# Mutating a minibinder against ThiS

The binder covers a patch of the bacterial sulfur carrier protein ThiS where strands present leucine and phenylalanine side chains, bordered by loops and a few charged groups.

Target sequence: MEVTVKLFASLGKYLPPGAKRNETVMEIADDVSVDQLITQLNLPRELTHLVLINGIYIEPEKREKTTFSPGDEFAVFPPIAGG

Starting binder, 75 residues: DYEKLKKRIKLFIDAVENGSSQEKIEEAAGAAMLALIEVGTEESLKLSMELYKIMAAGEIDEEKLKALIEALKSV

Backbone model:
């Protein structure tokens, strides 16, 4: 299935090569969870502060069991850098 | 909780109005969104969704951003 992945602020560097600005479309298996996608993207867990599917917050304890639907928009924002 | 929300909202509004970098604006937006979600009222969740839609759009709609900032000031 295809999922749109948007990584905001400094997280854009974790997108694969060829991504436009802060987003890319990814092909994932039907049973990939939010937690597994975070791993596939090599996102450090400490930087996964706000995780959203279609703008809906996914709590850390639900990420292992939450999966995607075709055309979902997955978004991650980091914590505020010190300051 | 209420103080945290106001602080996060102020950081976001200041970042936008001072012409901060897109990276800084997006960091502040994420913090404001999470604070709105933690408050969890019907209004705060609507504001969080609106903020997300503005940040996630390919192009920033300046009118929507301005309206959102005015709404955030009254929280």
């Amino acid at each position: 299935m295809e999922v749109t992945v948007k990584l905001f602020a400094s997280l854009g560097k974790y997108l694969p090569p060829g991504a436009k600005r802060n987003e890319t479309v990814m092909e994932i298996a039907d049973d990939v969870s939010v937690d597994q996608l975070i791993t596939q993207l090599n996102l450090p867990r400490e930087l996964t502060h706000l995780v959203l599917i279609n703008g809906i917050y996914i709590e850390p304890e639900k990420r292992e069991k939450t999966t995607f639907s075709p055309g979902d928009e997955f978004a991650v924002f980091p914590p505020i850098a010190g300051g | 909780d209420y103080e945290k929300l106001k602080k996060r909202i102020k950081l976001f509004i200041d970042a936008v109005e001072n012409g901060s970098s897109q990276e800084k604006i997006e960091e502040a937006a994420g913090a404001a969104m999470l604070a709105l979600i933690e408050v969890g009222t019907e209004e705060s969740l609507k504001l969080s969704m609106e903020l997300y839609k503005i940040m996630a759009a390919g192009e920033i709609d300046e009118e929507k951003l301005k309206a959102l900032i005015e709404a955030l000031k009254s929280v």

All structures and binding outcomes here are computed, not measured.

Binder helix 2 runs from target A9 and S10 across target L50 and F77 to target Y57, while helix 3 reaches target L52, G55 and E73. Mutations always refer to the binder. Each mutant is compared with the parent, the best design so far.

## G30Y + L34Y

True or false: G30Y + L34Y strengthens binding.

Prediction: False; binding gets far weaker.

In helix 2, binder G30 grazes target L50 and F77, and binder L34 rests against target H49, L50 and Y57. The mutant has no reliable bound pose. Glycine has no side chain, so a tyrosine here may crowd the interface, though either mutation could be responsible.

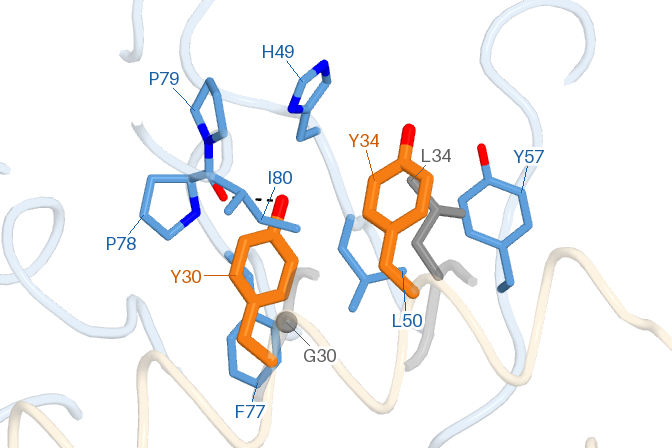
G30Y + L34Y near target H49, L50, Y57 and F77, with old side chains gray, new ones orange and target residues blue. Here and below, any dashes link polar atoms that lie close in one sampled model; the discussion ignores those that don't recur across predictions.

## M33I + E62Q

How does M33I + E62Q fare against the parent?

Prediction: It fares about equally.

Isoleucine keeps methionine's contacts from helix 2 to target L50 and F77, suggesting that either suits this nonpolar spot. Binder L11 gains contact with target I80. Position 62, in helix 4, makes no lasting contact either way. The starting design remains the parent.

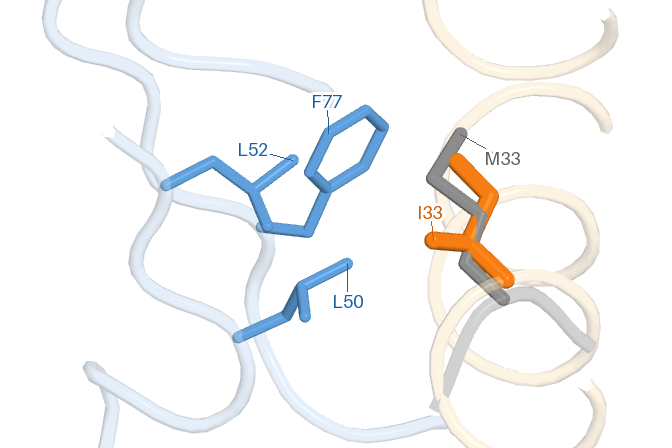
M33I near target L50, L52 and F77.

## Q22F + E27K + L34F + A57G

Would Q22F + E27K + L34F + A57G compromise the binder's hold?

Prediction: Yes, it likely would.

Binder F34 keeps leucine's partners and K27 settles against target I80. Positions 22 and 57 stop brushing target R21, which instead hydrogen-bonds to the backbone of binder G58. Binder Y52 loses its packing with target E73 and F77, a possible cost that cannot be traced to one mutation.

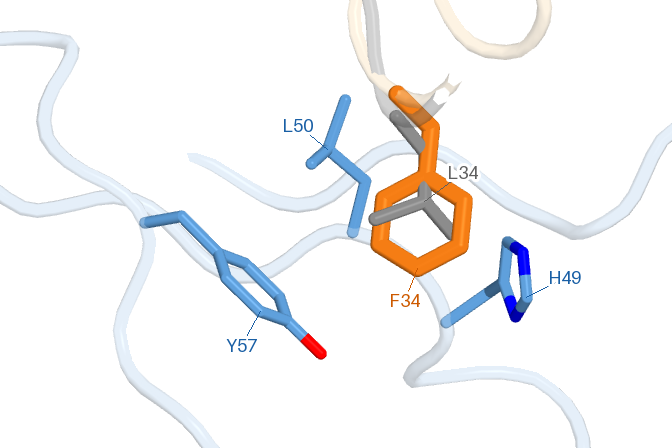
L34F near target H49, L50 and Y57.

## L11M + G30V + M33R + Y52I

Is L11M + G30V + M33R + Y52I an upgrade for binding?

Prediction: No, it is a large downgrade.

No dependable pose emerges. In the parent, Y52 of helix 3 lies against target L52, G55, E73, A75 and F77 and hydrogen-bonds to E73. Isoleucine lacks both its ring and its hydroxyl. M33R also brings charge to a nonpolar spot and G30V adds bulk, so several causes are plausible.

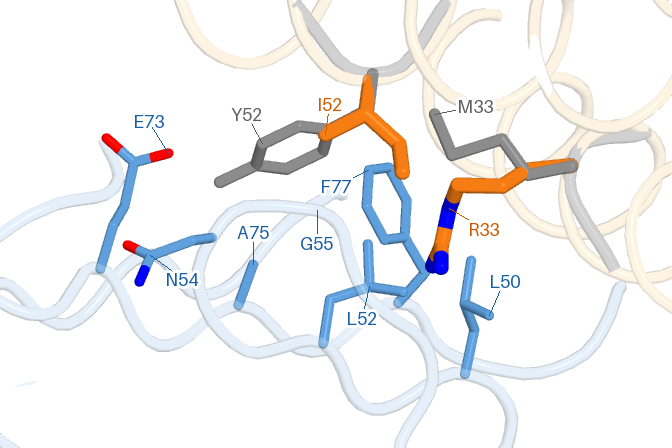
Y52I + M33R laid onto the parent's pose, near target L50, L52, E73 and F77.

## L11K + M33F + I37V + Y52F

True or false: L11K + M33F + I37V + Y52F strengthens binding.

Prediction: False; binding weakens sharply.

The pose becomes uncertain. Phenylalanine keeps the ring of binder Y52 but cannot donate its hydrogen bond to target E73. That may matter, but the mutant also shortens binder I37, which touches target Y57, enlarges position 33 and puts a charge near target I80.

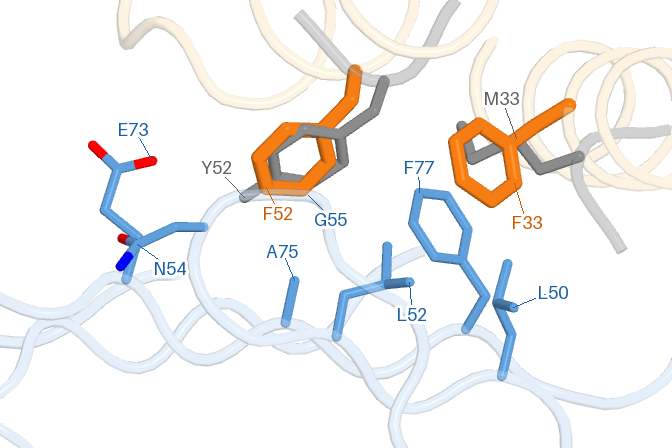
Y52F + M33F near target L50, L52, E73 and F77.

## M33I + S48A + M49L + E62Q

How does M33I + S48A + M49L + E62Q compare with the parent?

Prediction: It binds about as well.

Binder I33 again meets target L50 and F77, while positions 48 and 62 stay out of contact. In helix 3, leucine loses M49's contact with target G55, and binder Y52 no longer packs against target E73. These losses appear tolerable here. The parent stays.

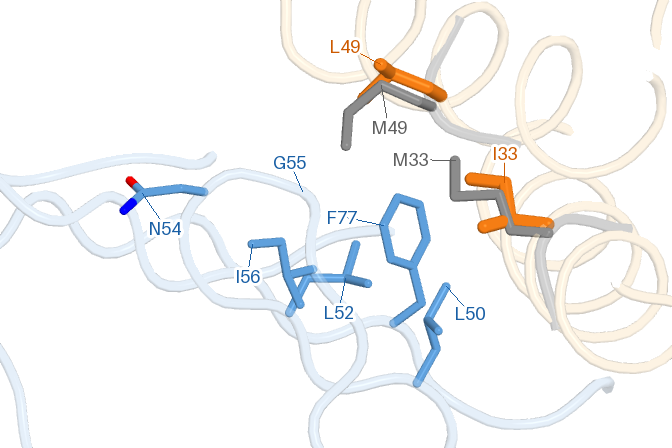
M33I + M49L near target L50, G55 and F77.

## G30L + Y52H

Would G30L + Y52H loosen the binder's hold?

Prediction: Yes, severely.

The mutant finds no convincing pose. Leucine adds bulk where glycine sits close to target L50 and F77. Histidine is shorter and more polar than tyrosine, so it may cover the nonpolar surface poorly and fall short of target E73. The two effects cannot be separated.

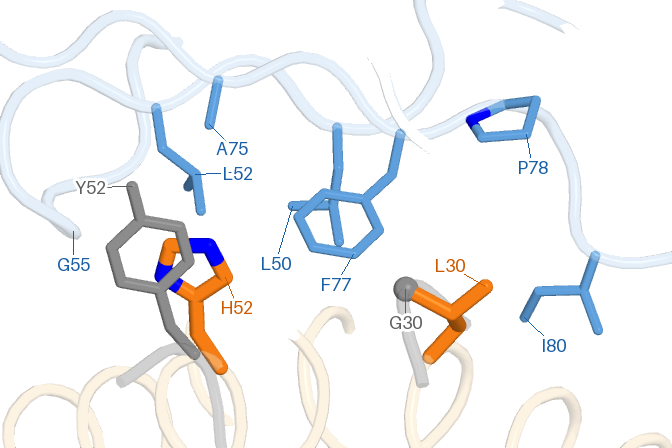
Y52H + G30L near target L50, L52, A75 and F77.

## M33W + M49F + Y52R + G58S

Is M33W + M49F + Y52R + G58S an upgrade?

Prediction: No, it is a steep downgrade.

No trustworthy pose results. Arginine at binder position 52 could in principle pair with target E73, but it replaces a ring lying on mostly nonpolar residues. The new rings at 33 and 49 may also fit poorly. Loop residue G58 only skims target R21 in the parent.

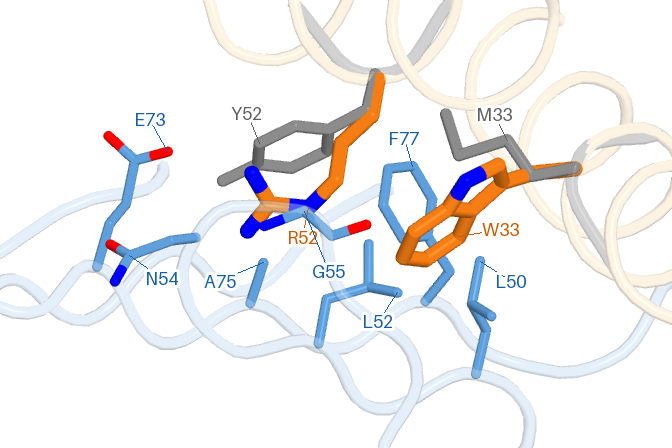
Y52R + M33W laid onto the parent's pose, near target L50, L52, E73 and F77.

## E23K + E26Y

True or false: E23K + E26Y strengthens binding.

Prediction: False; binding gets much weaker.

In the parent's helix 2, E23 lies against target A9 and S10. Binder E26 touches target F8 and A9, hydrogen-bonds to the A9 backbone and forms a salt bridge with target R21. The mutant lacks a reliable pose, perhaps because removing both carboxylates and adding lysine suits the arginine's neighborhood badly.

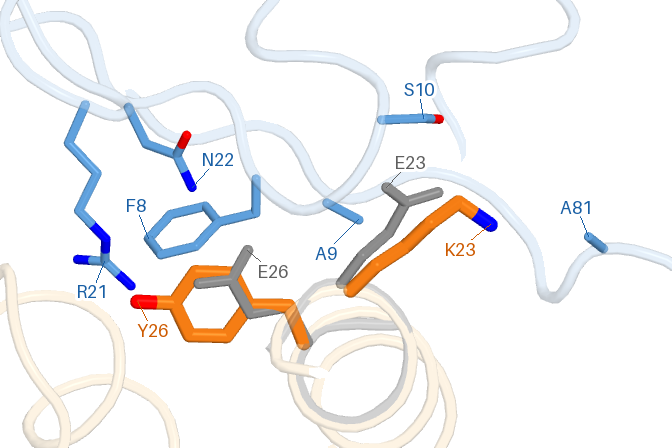
E26Y + E23K laid onto the parent's pose, near target F8, A9, S10 and R21.

## Q22M + E23K + L34I + A57V

How does Q22M + E23K + L34I + A57V fare?

Prediction: It fares worse than the parent.

Binder K23 still touches target A9 and S10, so lysine alone need not abolish the pose. Binder M22 still grazes target R21, which gains hydrogen bonds to the binder backbone at 57 and 58. However, isoleucine at 34 loses target Y57. That loss or the charge reversal may explain the decline.

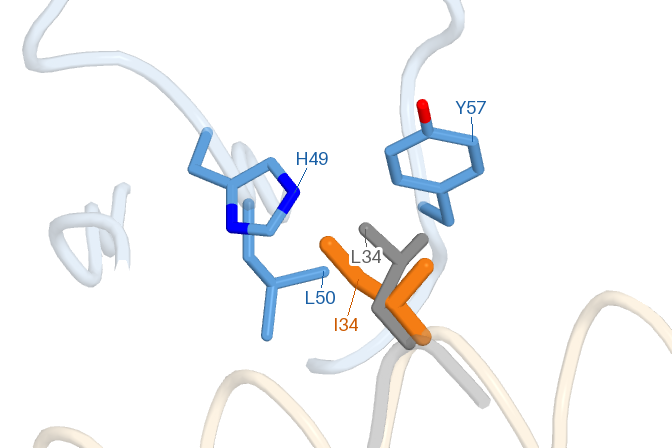
L34I near target H49, L50 and Y57.

## G30N + M33S + Y52W + A56V

Would G30N + M33S + Y52W + A56V compromise the hold?

Prediction: Yes, greatly.

The binder has no settled pose. Asparagine and serine bring polar groups to target L50 and F77, and tryptophan may be too large for tyrosine's place. Valine adds branching to helix 3, where the backbone of A56 hydrogen-bonds to target K6. Any of these could contribute.

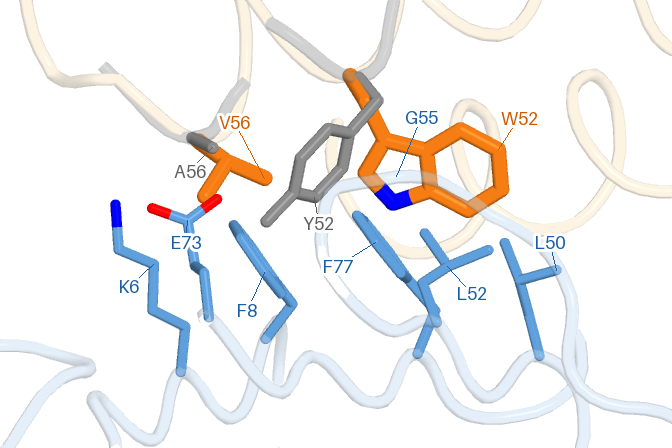
Y52W + A56V laid onto the parent's pose, near target K6, L52, E73 and F77.

## Q22E + E23M + G30E + M49F

Is Q22E + E23M + G30E + M49F an upgrade?

Prediction: No, it is a major downgrade.

The pose is unreliable even with binder Y52 retained. G30E places bulk and charge beside target L50 and F77, fitting the inference that this position has little room. The mutations near target R21, A9 and G55 may share the blame.

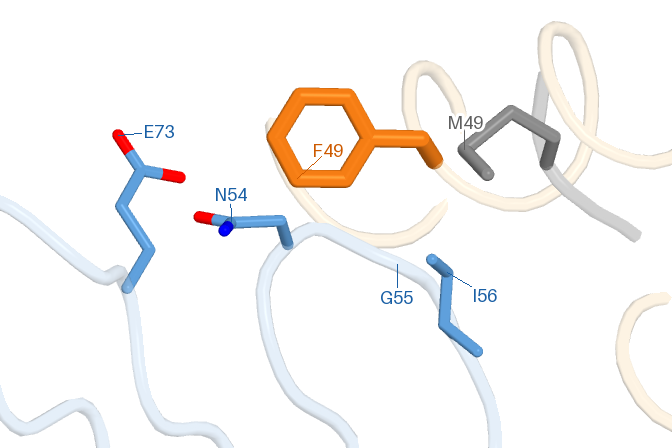
M49F near target N54, G55, I56 and E73.

## Y2F + M33I + E43R + M55F

True or false: Y2F + M33I + E43R + M55F strengthens binding.

Prediction: True; binding improves.

Binder I33 keeps target L50 and F77. In helix 3, M55 brushes target F8 and F77, whereas F55 brushes only F8. Positions 2 and 43 make no lasting contact. The contacts do not explain the gain, and earlier M33I mutants were neutral. All four mutations carry forward into the new parent.

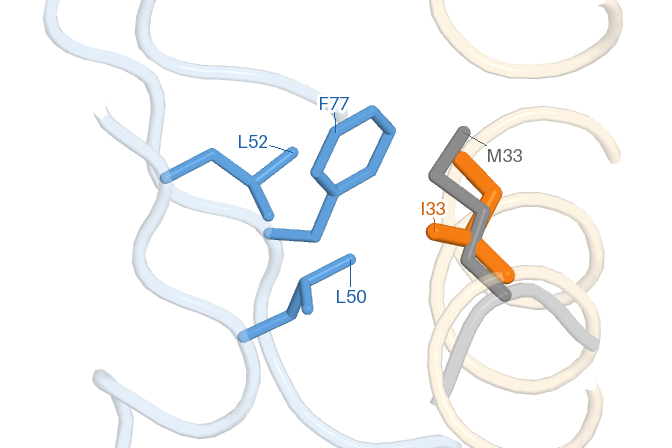
M33I near target L50, L52 and F77.

## Q22I + A56Q

How does Q22I + A56Q fare against the parent?

Prediction: It fares worse.

Binder I22 gains contact with target R21, as does binder R8 with target I80. Binder Q56 keeps the backbone bond to target K6 and adds packing and a hydrogen bond with target E73. Meanwhile binder Y52 loses its packing against E73. Glutamine may compete with tyrosine, although that loss also occurs in a neutral mutant.

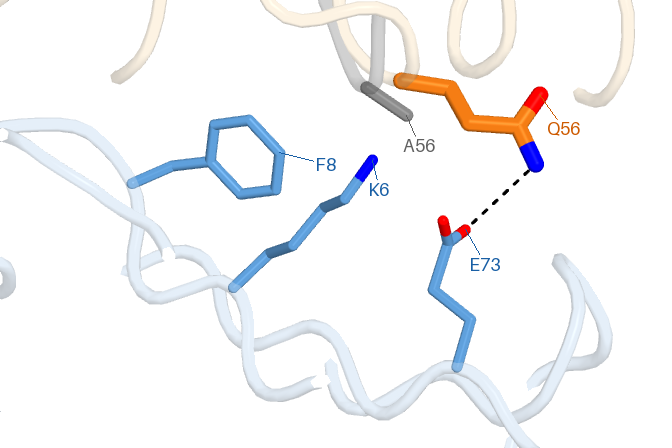
A56Q near target K6, F8 and E73.

## D1S + E62Q

Would D1S + E62Q compromise the hold?

Prediction: Unlikely; the hold would probably tighten.

Neither the N-terminal residue nor position 62 touches the target steadily, before or after, so contacts offer no explanation. Both mutations remove negative charge, which might matter indirectly, though earlier mutants containing E62Q were neutral. This mutant becomes the parent.

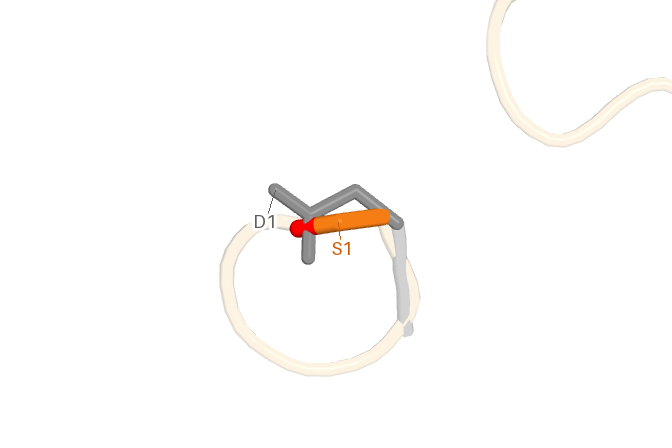
D1S, with no target residue near enough to be drawn.

## V39I + A71K

Is V39I + A71K an upgrade?

Prediction: No, it is a sideways move.

Position 39 in helix 2 and position 71 in helix 4 make no lasting target contact in either form, so the added bulk and charge presumably go unfelt. Neither mutation is kept.

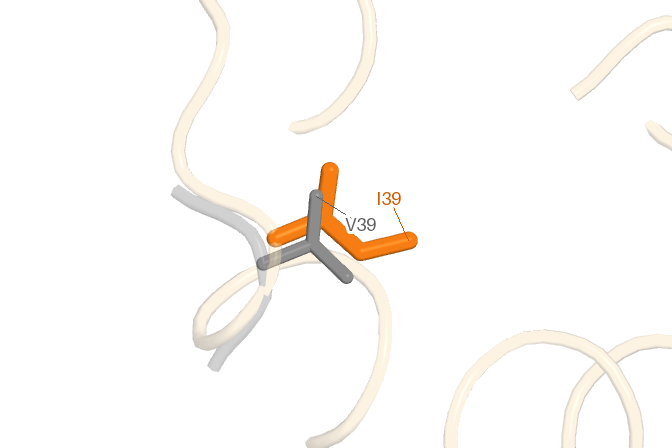
V39I, with no target residue near enough to be drawn.

## The resulting design

The best design carries D1S + Y2F + M33I + E43R + M55F + E62Q. It has a confidently modelled interface and is predicted to bind far better than the start.

Final sequence: SFEKLKKRIKLFIDAVENGSSQEKIEEAAGAAILALIEVGTERSLKLSMELYKIFAAGEIDQEKLKALIEALKSV

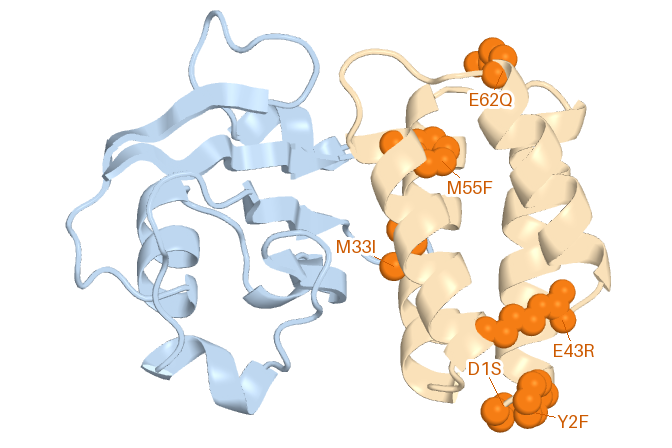
The final complex, with the target pale blue, the binder pale orange and side chains that differ from the start as orange spheres.

## What ThiS wants from a binder

The predictions favor a nonpolar center with polar anchors at its edges. Binder position 33 suits isoleucine or methionine against target L50 and F77. Binder L34 and I37 cover target Y57, while binder R8, L11 and A31 meet target I80.

They also favor keeping binder G30, probably for space, and Y52, whose ring covers target L52, A75 and F77 while its hydroxyl bonds to target E73. Every mutant replacing either is predicted to bind far worse, though each carries other mutations too.

At the edges, the favored design keeps binder E23 beside target A9 and S10, and a small A56 with its backbone bonded to target K6. Binder E26 hydrogen-bonds to target N22 and the A9 backbone, and binder E27 to the backbone of target A81.

The predictions argue against crowding the nonpolar center, putting charged or polar groups into it, or stripping the acidic edge. Added contacts alone do not ensure better predicted binding, and the gains here come with mutations mostly outside the interface, for reasons the contacts leave open.